Side-chain replacements in a minibinder designed against a Cellulomonas protein

The target was a pyridoxamine 5'-phosphate oxidase family protein from Cellulomonas.

Target sequence: MTSALGESIWSQLAAATQTRTAFTLVQVGTAGPDGPQVRAMILRAVTAPHLFLATDRRTPKVAALLADPRIAITGWDPDQQVQLRLRGTAELVEDPTTLAQAWASFGPGTRALFTAPAPAGTPLSAAPGRDDAEPVERFGWLRVRVTEIDHLDLAGPEQRRHLLRQEDDWDPVPIVP

Starting binder sequence: MTSPEELFEKTKERLKKKGIELTDEQTKALKLFTEEMHDMFSKMFSEKILTVLVADMFMEIRLGLPVS

The predicted pose of the binder on its target:
Amino acid sequence: MTSALGESIWSQLAAATQTRTAFTLVQVGTAGPDGPQVRAMILRAVTAPHLFLATDRRTPKVAALLADPRIAITGWDPDQQVQLRLRGTAELVEDPTTLAQAWASFGPGTRALFTAPAPAGTPLSAAPGRDDAEPVERFGWLRVRVTEIDHLDLAGPEQRRHLLRQEDDWDPVPIVP
Amino acid sequence: MTSPEELFEKTKERLKKKGIELTDEQTKALKLFTEEMHDMFSKMFSEKILTVLVADMFMEIRLGLPVS
């Protein structure tokens, strides 16, 4: 049974994929062979305890996640004065039906990021007319399994901070802010 | 910040200052992407910040180029 705070957090994350809130853009950290790296990414889908991110499979962040799947995500909502810090693990979705559903859910601007002609240097005999190789081959759908949420609430006269863990069904434990 | 067209032009200018000239196909892709980013974030970020975010994402993902 999930707590009221746990349900609220997951509802807000899900809403960020629909109504474009402060949590729609998150900072995503990966552990890599050259040290940790962080970049902004768009939160694309949420089904607790999972988050989904779109990326290019050829990027260093994907190589880093294949070597070490640990991932950290942070977001800040200035209107609520809330910081979320999420920890978990990521994997590339390989199921073709799930990939097709994700791709179909995107707007044309997002699809345009991944729809490109063959890389420079590709023989012309191999490049033109490969419409079915576009979006799927370079498109990466990252499924993040969230195991821990750190919720820092700075609104009001007393700041409050809670740790929520998936293994405890997101039951909040108050910790020092 | 005003319009998706203005964000698009500022982003192209930033890429050009980095020595990046877009093909016609890349220009169409950037225009579509800036429209989406403007719709998502124009109320949350200044034009300057959003220009940097759009350029960086486009460079990394669409162009396969290092950012920063």

All structures and outcomes described here were computed, and none was confirmed by experiment.

1. The first replacement was E to Q at position 36, in the binder's second helix. E36 had rested against target G107, G109 and T110, hydrogen bonding to the backbone of G109 and T110 and to the T110 side chain. Predicted affinity fell, and the parent sequence was kept. The variant could not be placed reliably on the target. Since glutamine preserves size but removes charge, this site probably favored a carboxylate as its hydrogen-bond acceptor.

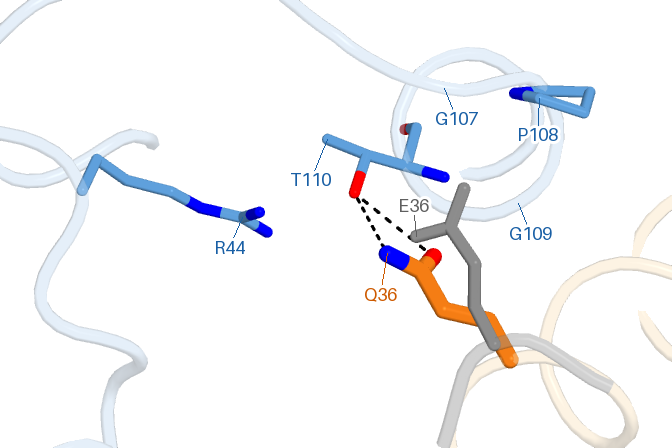
E to Q at position 36, with the old side chain in gray, the new in orange, and target R44 and G107 to T110 in blue. Dashes in these pictures mark polar contacts in a single prediction; only those that persist from model to model count as bonds in the text.

2. This step combined E to K at position 36, M to A at position 37 and I to L at position 61. E36 had bonded to target G109 and T110, M37 had grazed target I42, and I61 had met target L113 and F114, with a backbone hydrogen bond to R138. The variant was a poorer predicted binder and was dropped. Its binding mode was uncertain. Charge reversal at position 36 was a plausible cause, though it was not isolated.

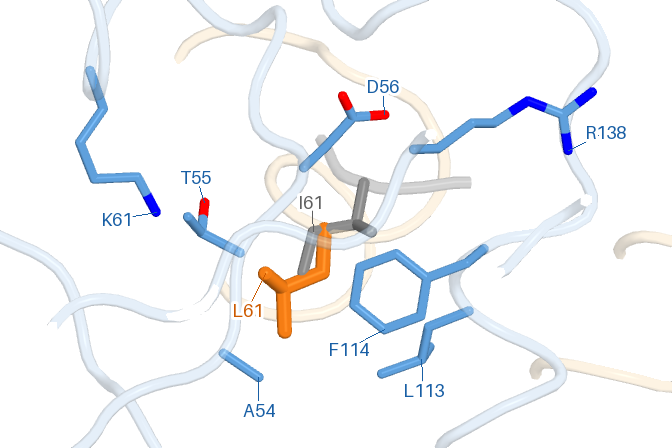
I to L at position 61, near target D56, L113, F114 and R138.

3. Next came E to I at position 36, F to V at position 58 and R to Q at position 62. Besides the E36 hydrogen bonds, the parent had a light contact between F58 and target L113, while its R62 lay against target L113 and A116 and bonded to the backbone of A112 and T115. Computed binding went down, so the parent stood. No dependable complex emerged. Isoleucine's side chain cannot hydrogen bond, which may alone have explained the loss.

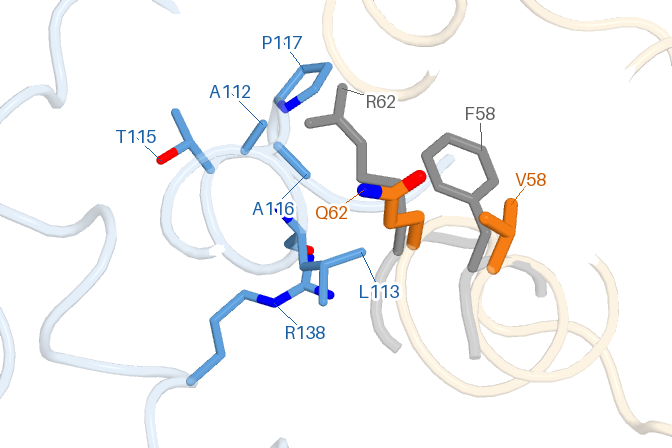
R to Q at position 62 and F to V at position 58, overlaid on the parent's pose beside target A112, L113, T115 and A116.

4. The replacements were E to D at position 25, F to M at position 33, F to W at position 41 and F to M at position 45. On the target, P117 had met binder E25, L113 had met F33, T24, L25 and I42 had met F41, and L25 had also met F45. Predicted affinity fell and none was retained. The new contacts could not be trusted. Reshaping so much hydrophobic surface may have spoiled the fit.

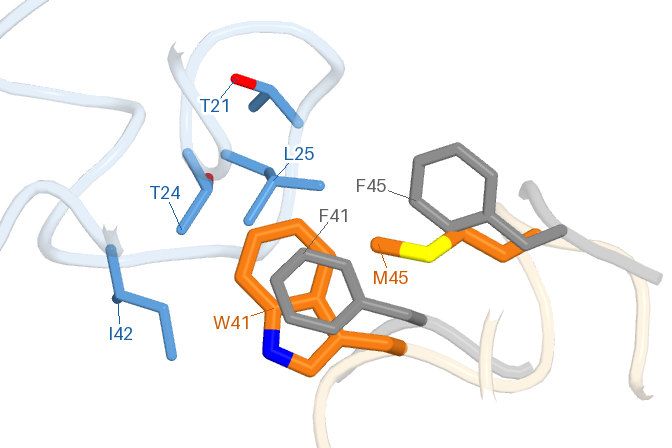
F to W at position 41 and F to M at position 45, with target T21, T24, L25 and I42.

5. M to Y at position 44 replaced a side chain that had leaned on target T21. Computed binding was essentially unchanged, and methionine stayed. The tyrosine touched target R20 and T21 and hydrogen bonded to the R20 backbone, while binder I61 gained contact with target D56. These additions brought no evident benefit, for reasons the contacts did not reveal.

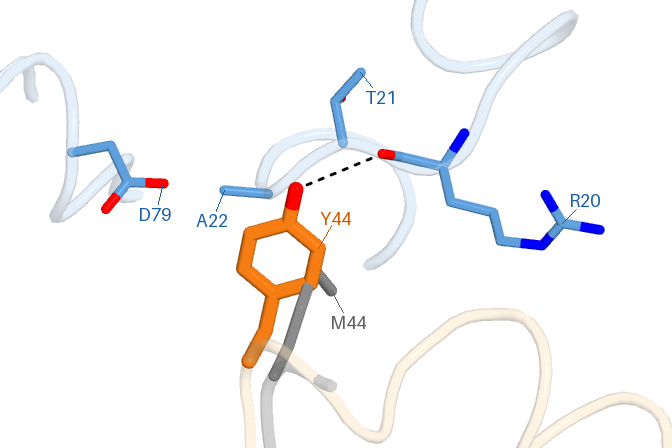
M to Y at position 44, beside target R20, T21, A22 and D79.

6. This step introduced L to Y at position 32, E to Y at position 36 and F to Y at position 58. L32 had covered target P108 and A112, E36 had bonded to target G109 and T110, and F58 had brushed target L113. The result was a poorer predicted binder and was set aside. It had no well-defined placement, perhaps because of the lost carboxylate, the added bulk, or both.

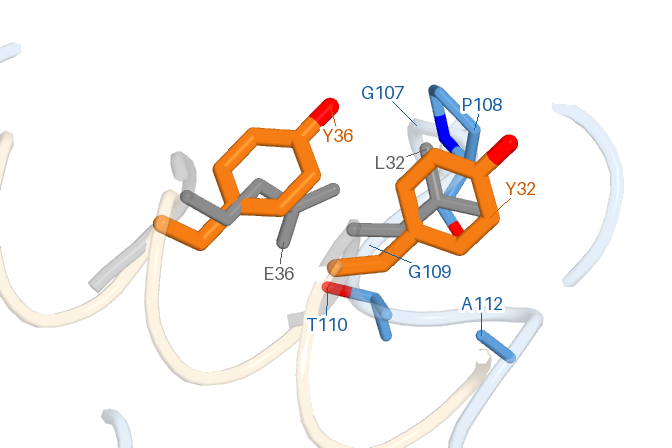
E to Y at position 36 and L to Y at position 32, with target G107 to T110 and A112.

7. E to Q at position 36 returned, with L to G at position 53, I to R at position 61 and R to Y at position 62. L53 had just reached target L25 and A40, I61 and R62 had both engaged target L113 and its neighbors, and E36 had held target G109 and T110. Predicted affinity fell, leaving the parent in place. The docking was unreliable. Q36 had been harmful alone, so the cost of the others, including a glycine within the third helix, remained unknown.

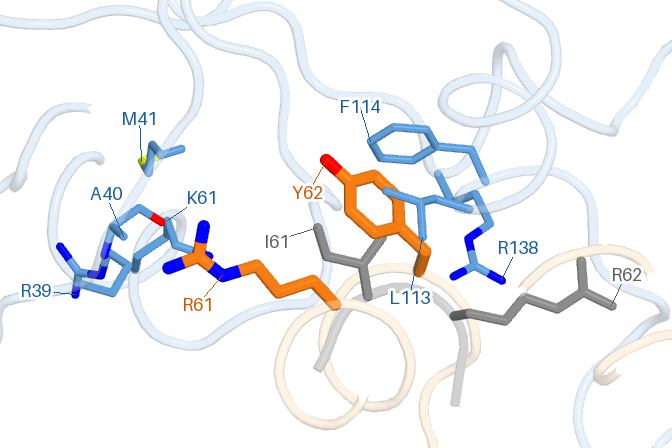
R to Y at position 62 and I to R at position 61, overlaid on the parent's pose near target M41, L113, F114 and R138.

8. I to A at position 61 shortened the residue that had contacted target L113, F114 and R138. Predicted affinity held about level, and isoleucine was kept. Alanine touched only L113, and binder E60 lost its contact with target T59. The larger side chain therefore seemed to contribute less than its contacts suggested.

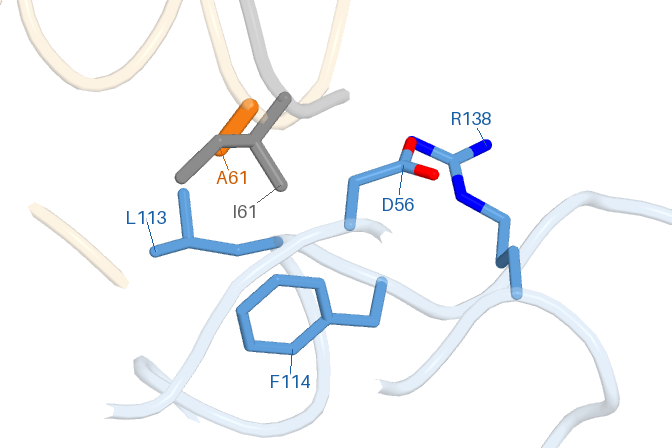
I to A at position 61, with target D56, L113, F114 and R138.

9. F to W at position 45 enlarged a binder loop residue that had sat against target L25. Computed binding went down and the replacement was discarded. With no credible pose to inspect, the cause was uncertain, but the fused rings of tryptophan may have been too bulky for this spot.

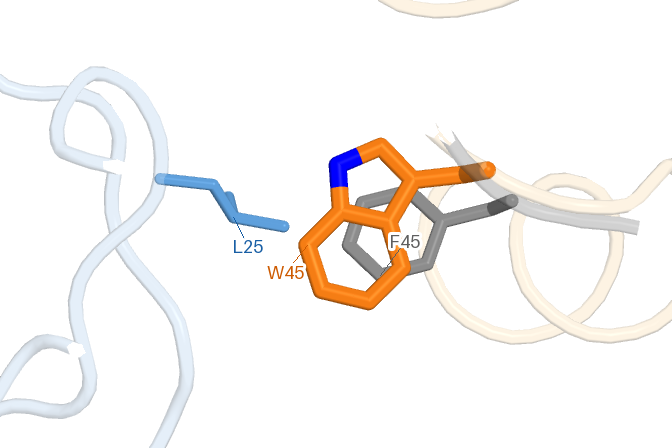
F to W at position 45, next to target L25.

10. F to A at position 41 removed the ring that had spanned target T24, L25 and I42. This gave a poorer predicted binder, and the parent sequence was retained. The variant found no convincing position on the target. F41 probably served as a hydrophobic anchor, covering a patch that a methyl group could not.

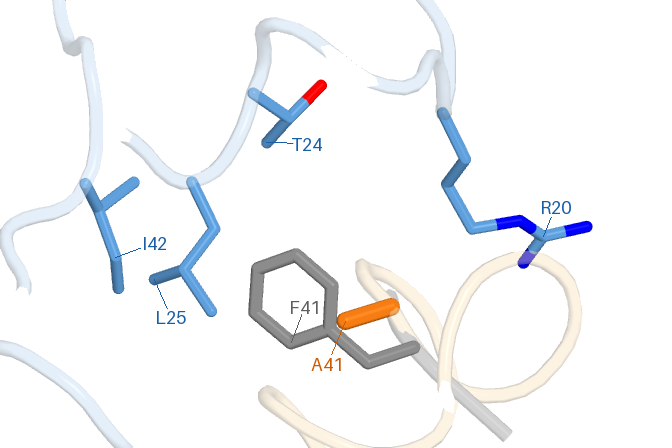
F to A at position 41, with target R20, T24, L25 and I42.

11. R to A at position 62 trimmed a side chain that had bonded to the backbone of target A112 and T115 and touched L113 and A116. Predicted affinity rose, and the variant became the parent sequence. Alanine kept only the L113 contact, so the contacts did not explain the gain. Possibly the hydrogen bonds had not repaid the cost of confining a long, charged side chain beside a nonpolar surface.

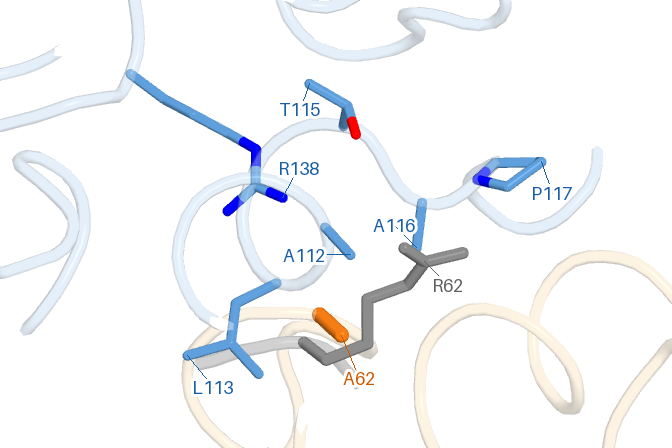
R to A at position 62, near target A112, L113, T115 and A116.

12. The new parent received Q to H at position 26, M to F at position 40 and F to Y at position 45. Q26 had skimmed target P117, M40 had contacted target R20 and I42, and F45 had met target L25. Computed binding went up, and all were carried forward. H26 settled against P117, F40 lay on R20, Y45 kept the L25 contact, and binder M37 now covered I42. Rings may have suited the proline and the long arginine side chain, but no single replacement could be credited.

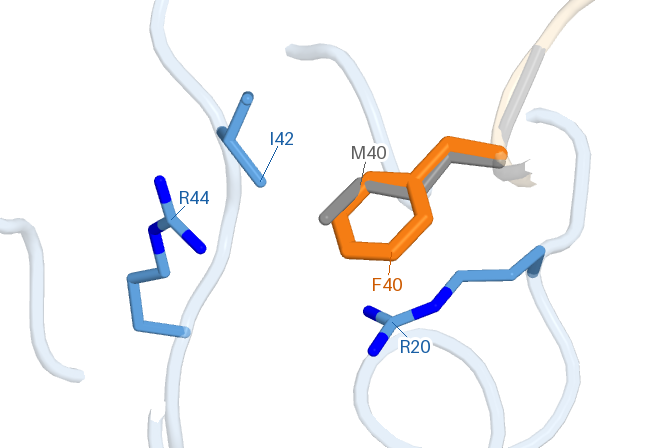
M to F at position 40, with target R20, I42 and R44.

13. This step made D to E at position 39, S to G at position 42, L to I at position 53 and V to P at position 67. L53 had lightly touched target L25 and A40, and the others had no consistent partner. The variant was a better predicted binder and became the parent. I53 pressed on target L25, P67 met target P60, and binder M57 gained target M41, while E39 and G42 still made no lasting contact. Broader nonpolar packing was a likely reason, although the individual contributions were unresolved.

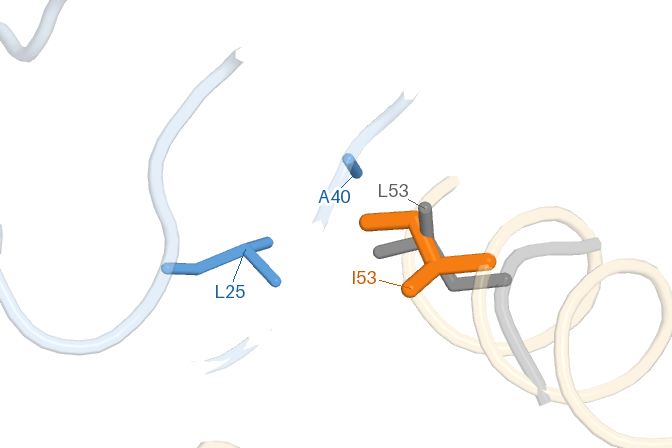
L to I at position 53, beside target L25 and A40.

14. The replacements were K to E at position 17, F to D at position 40, V to I at position 54 and E to D at position 60. F40 had rested on target R20, and E60 had touched target T59 and formed a salt bridge with target K61. K17 and V54 had lacked stable contacts. Predicted affinity fell, so none was adopted. D40 formed a salt bridge with R20, D60 kept K61 but lost T59, and binder M57 left target M41. Positions 17 and 54 remained unengaged. Lost packing may have outweighed the added charge pair.

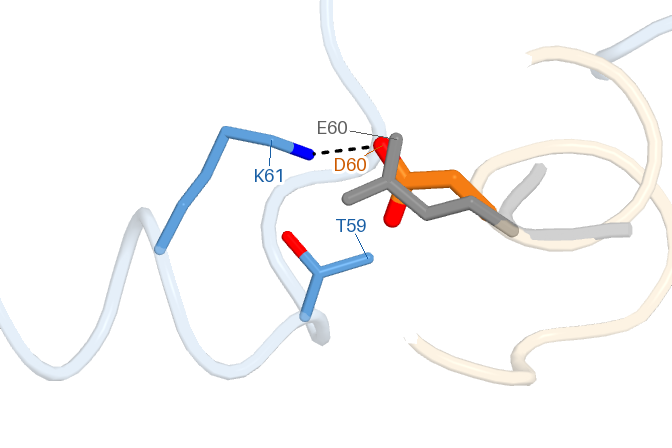
E to D at position 60, with target T59 and K61.

15. E to D at position 36 accompanied M to H at position 37 and L to F at position 63. E36 had bonded to target G109 and T110, M37 had covered target I42, and L63 had no regular partner. Computed binding went down sharply, and the parent was kept. No reliable arrangement was found. Aspartate may have been too short to make the hydrogen bonds, or histidine too polar for I42, but these effects were not separated.

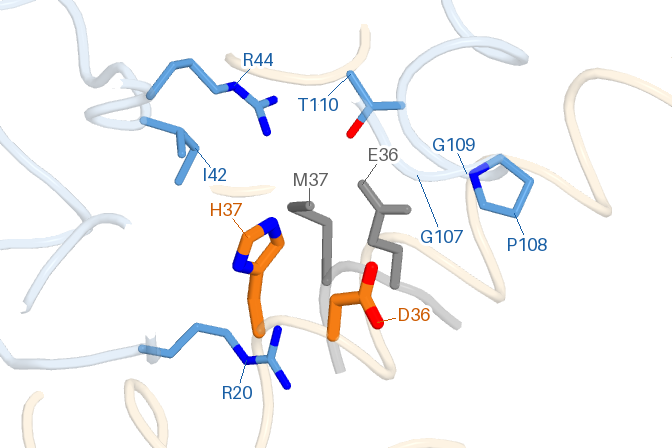
E to D at position 36 and M to H at position 37, with target I42, R44 and G107 to T110.

16. F to E at position 40 was tested alone, replacing the ring that had lain on target R20. The variant was a far poorer predicted binder and was not kept. Glutamate still touched R20 and added a salt bridge to it. Together with step 14, this suggested that the site favored a large nonpolar side chain over an acid, perhaps because the charge pair did not offset the cost of stripping water from a carboxylate.

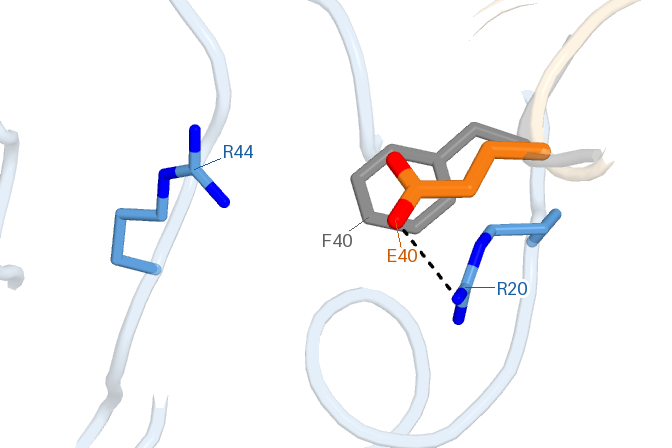
F to E at position 40, beside target R20 and R44.

The best design was that of step 13, which carried the replacements of steps 11 to 13 and was a far better predicted binder than the start.

Final binder sequence: MTSPEELFEKTKERLKKKGIELTDEHTKALKLFTEEMHEFFGKMYSEKILTVIVADMFMEIALGLPPS

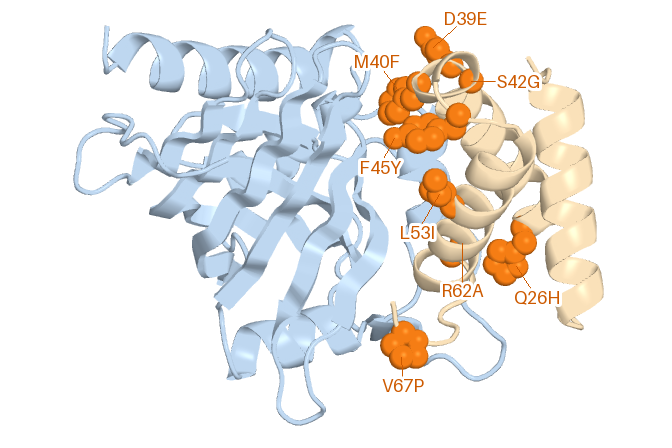
The final complex, with the target in pale blue, the binder in pale orange and side chains that differ from the start as orange spheres.

The predictions favored a polar anchor within a largely hydrophobic interface. Single replacements supported glutamate at binder position 36, bonded to target G109 and T110, phenylalanine at 41 over target T24, L25 and I42, a nonpolar side chain such as phenylalanine at 40 against target R20, and a small alanine at 62 beside target L113. Position 45 accepted phenylalanine or tyrosine, while 44 tolerated tyrosine and 61 alanine. H26, I53 and P67 extended the packing, but were favored only within groups of replacements. The predictions argued against altering E36, stripping the ring from F41, and placing tryptophan at 45, arginine at 62 or an acid at 40, even where such a residue offered extra hydrogen bonds or a salt bridge.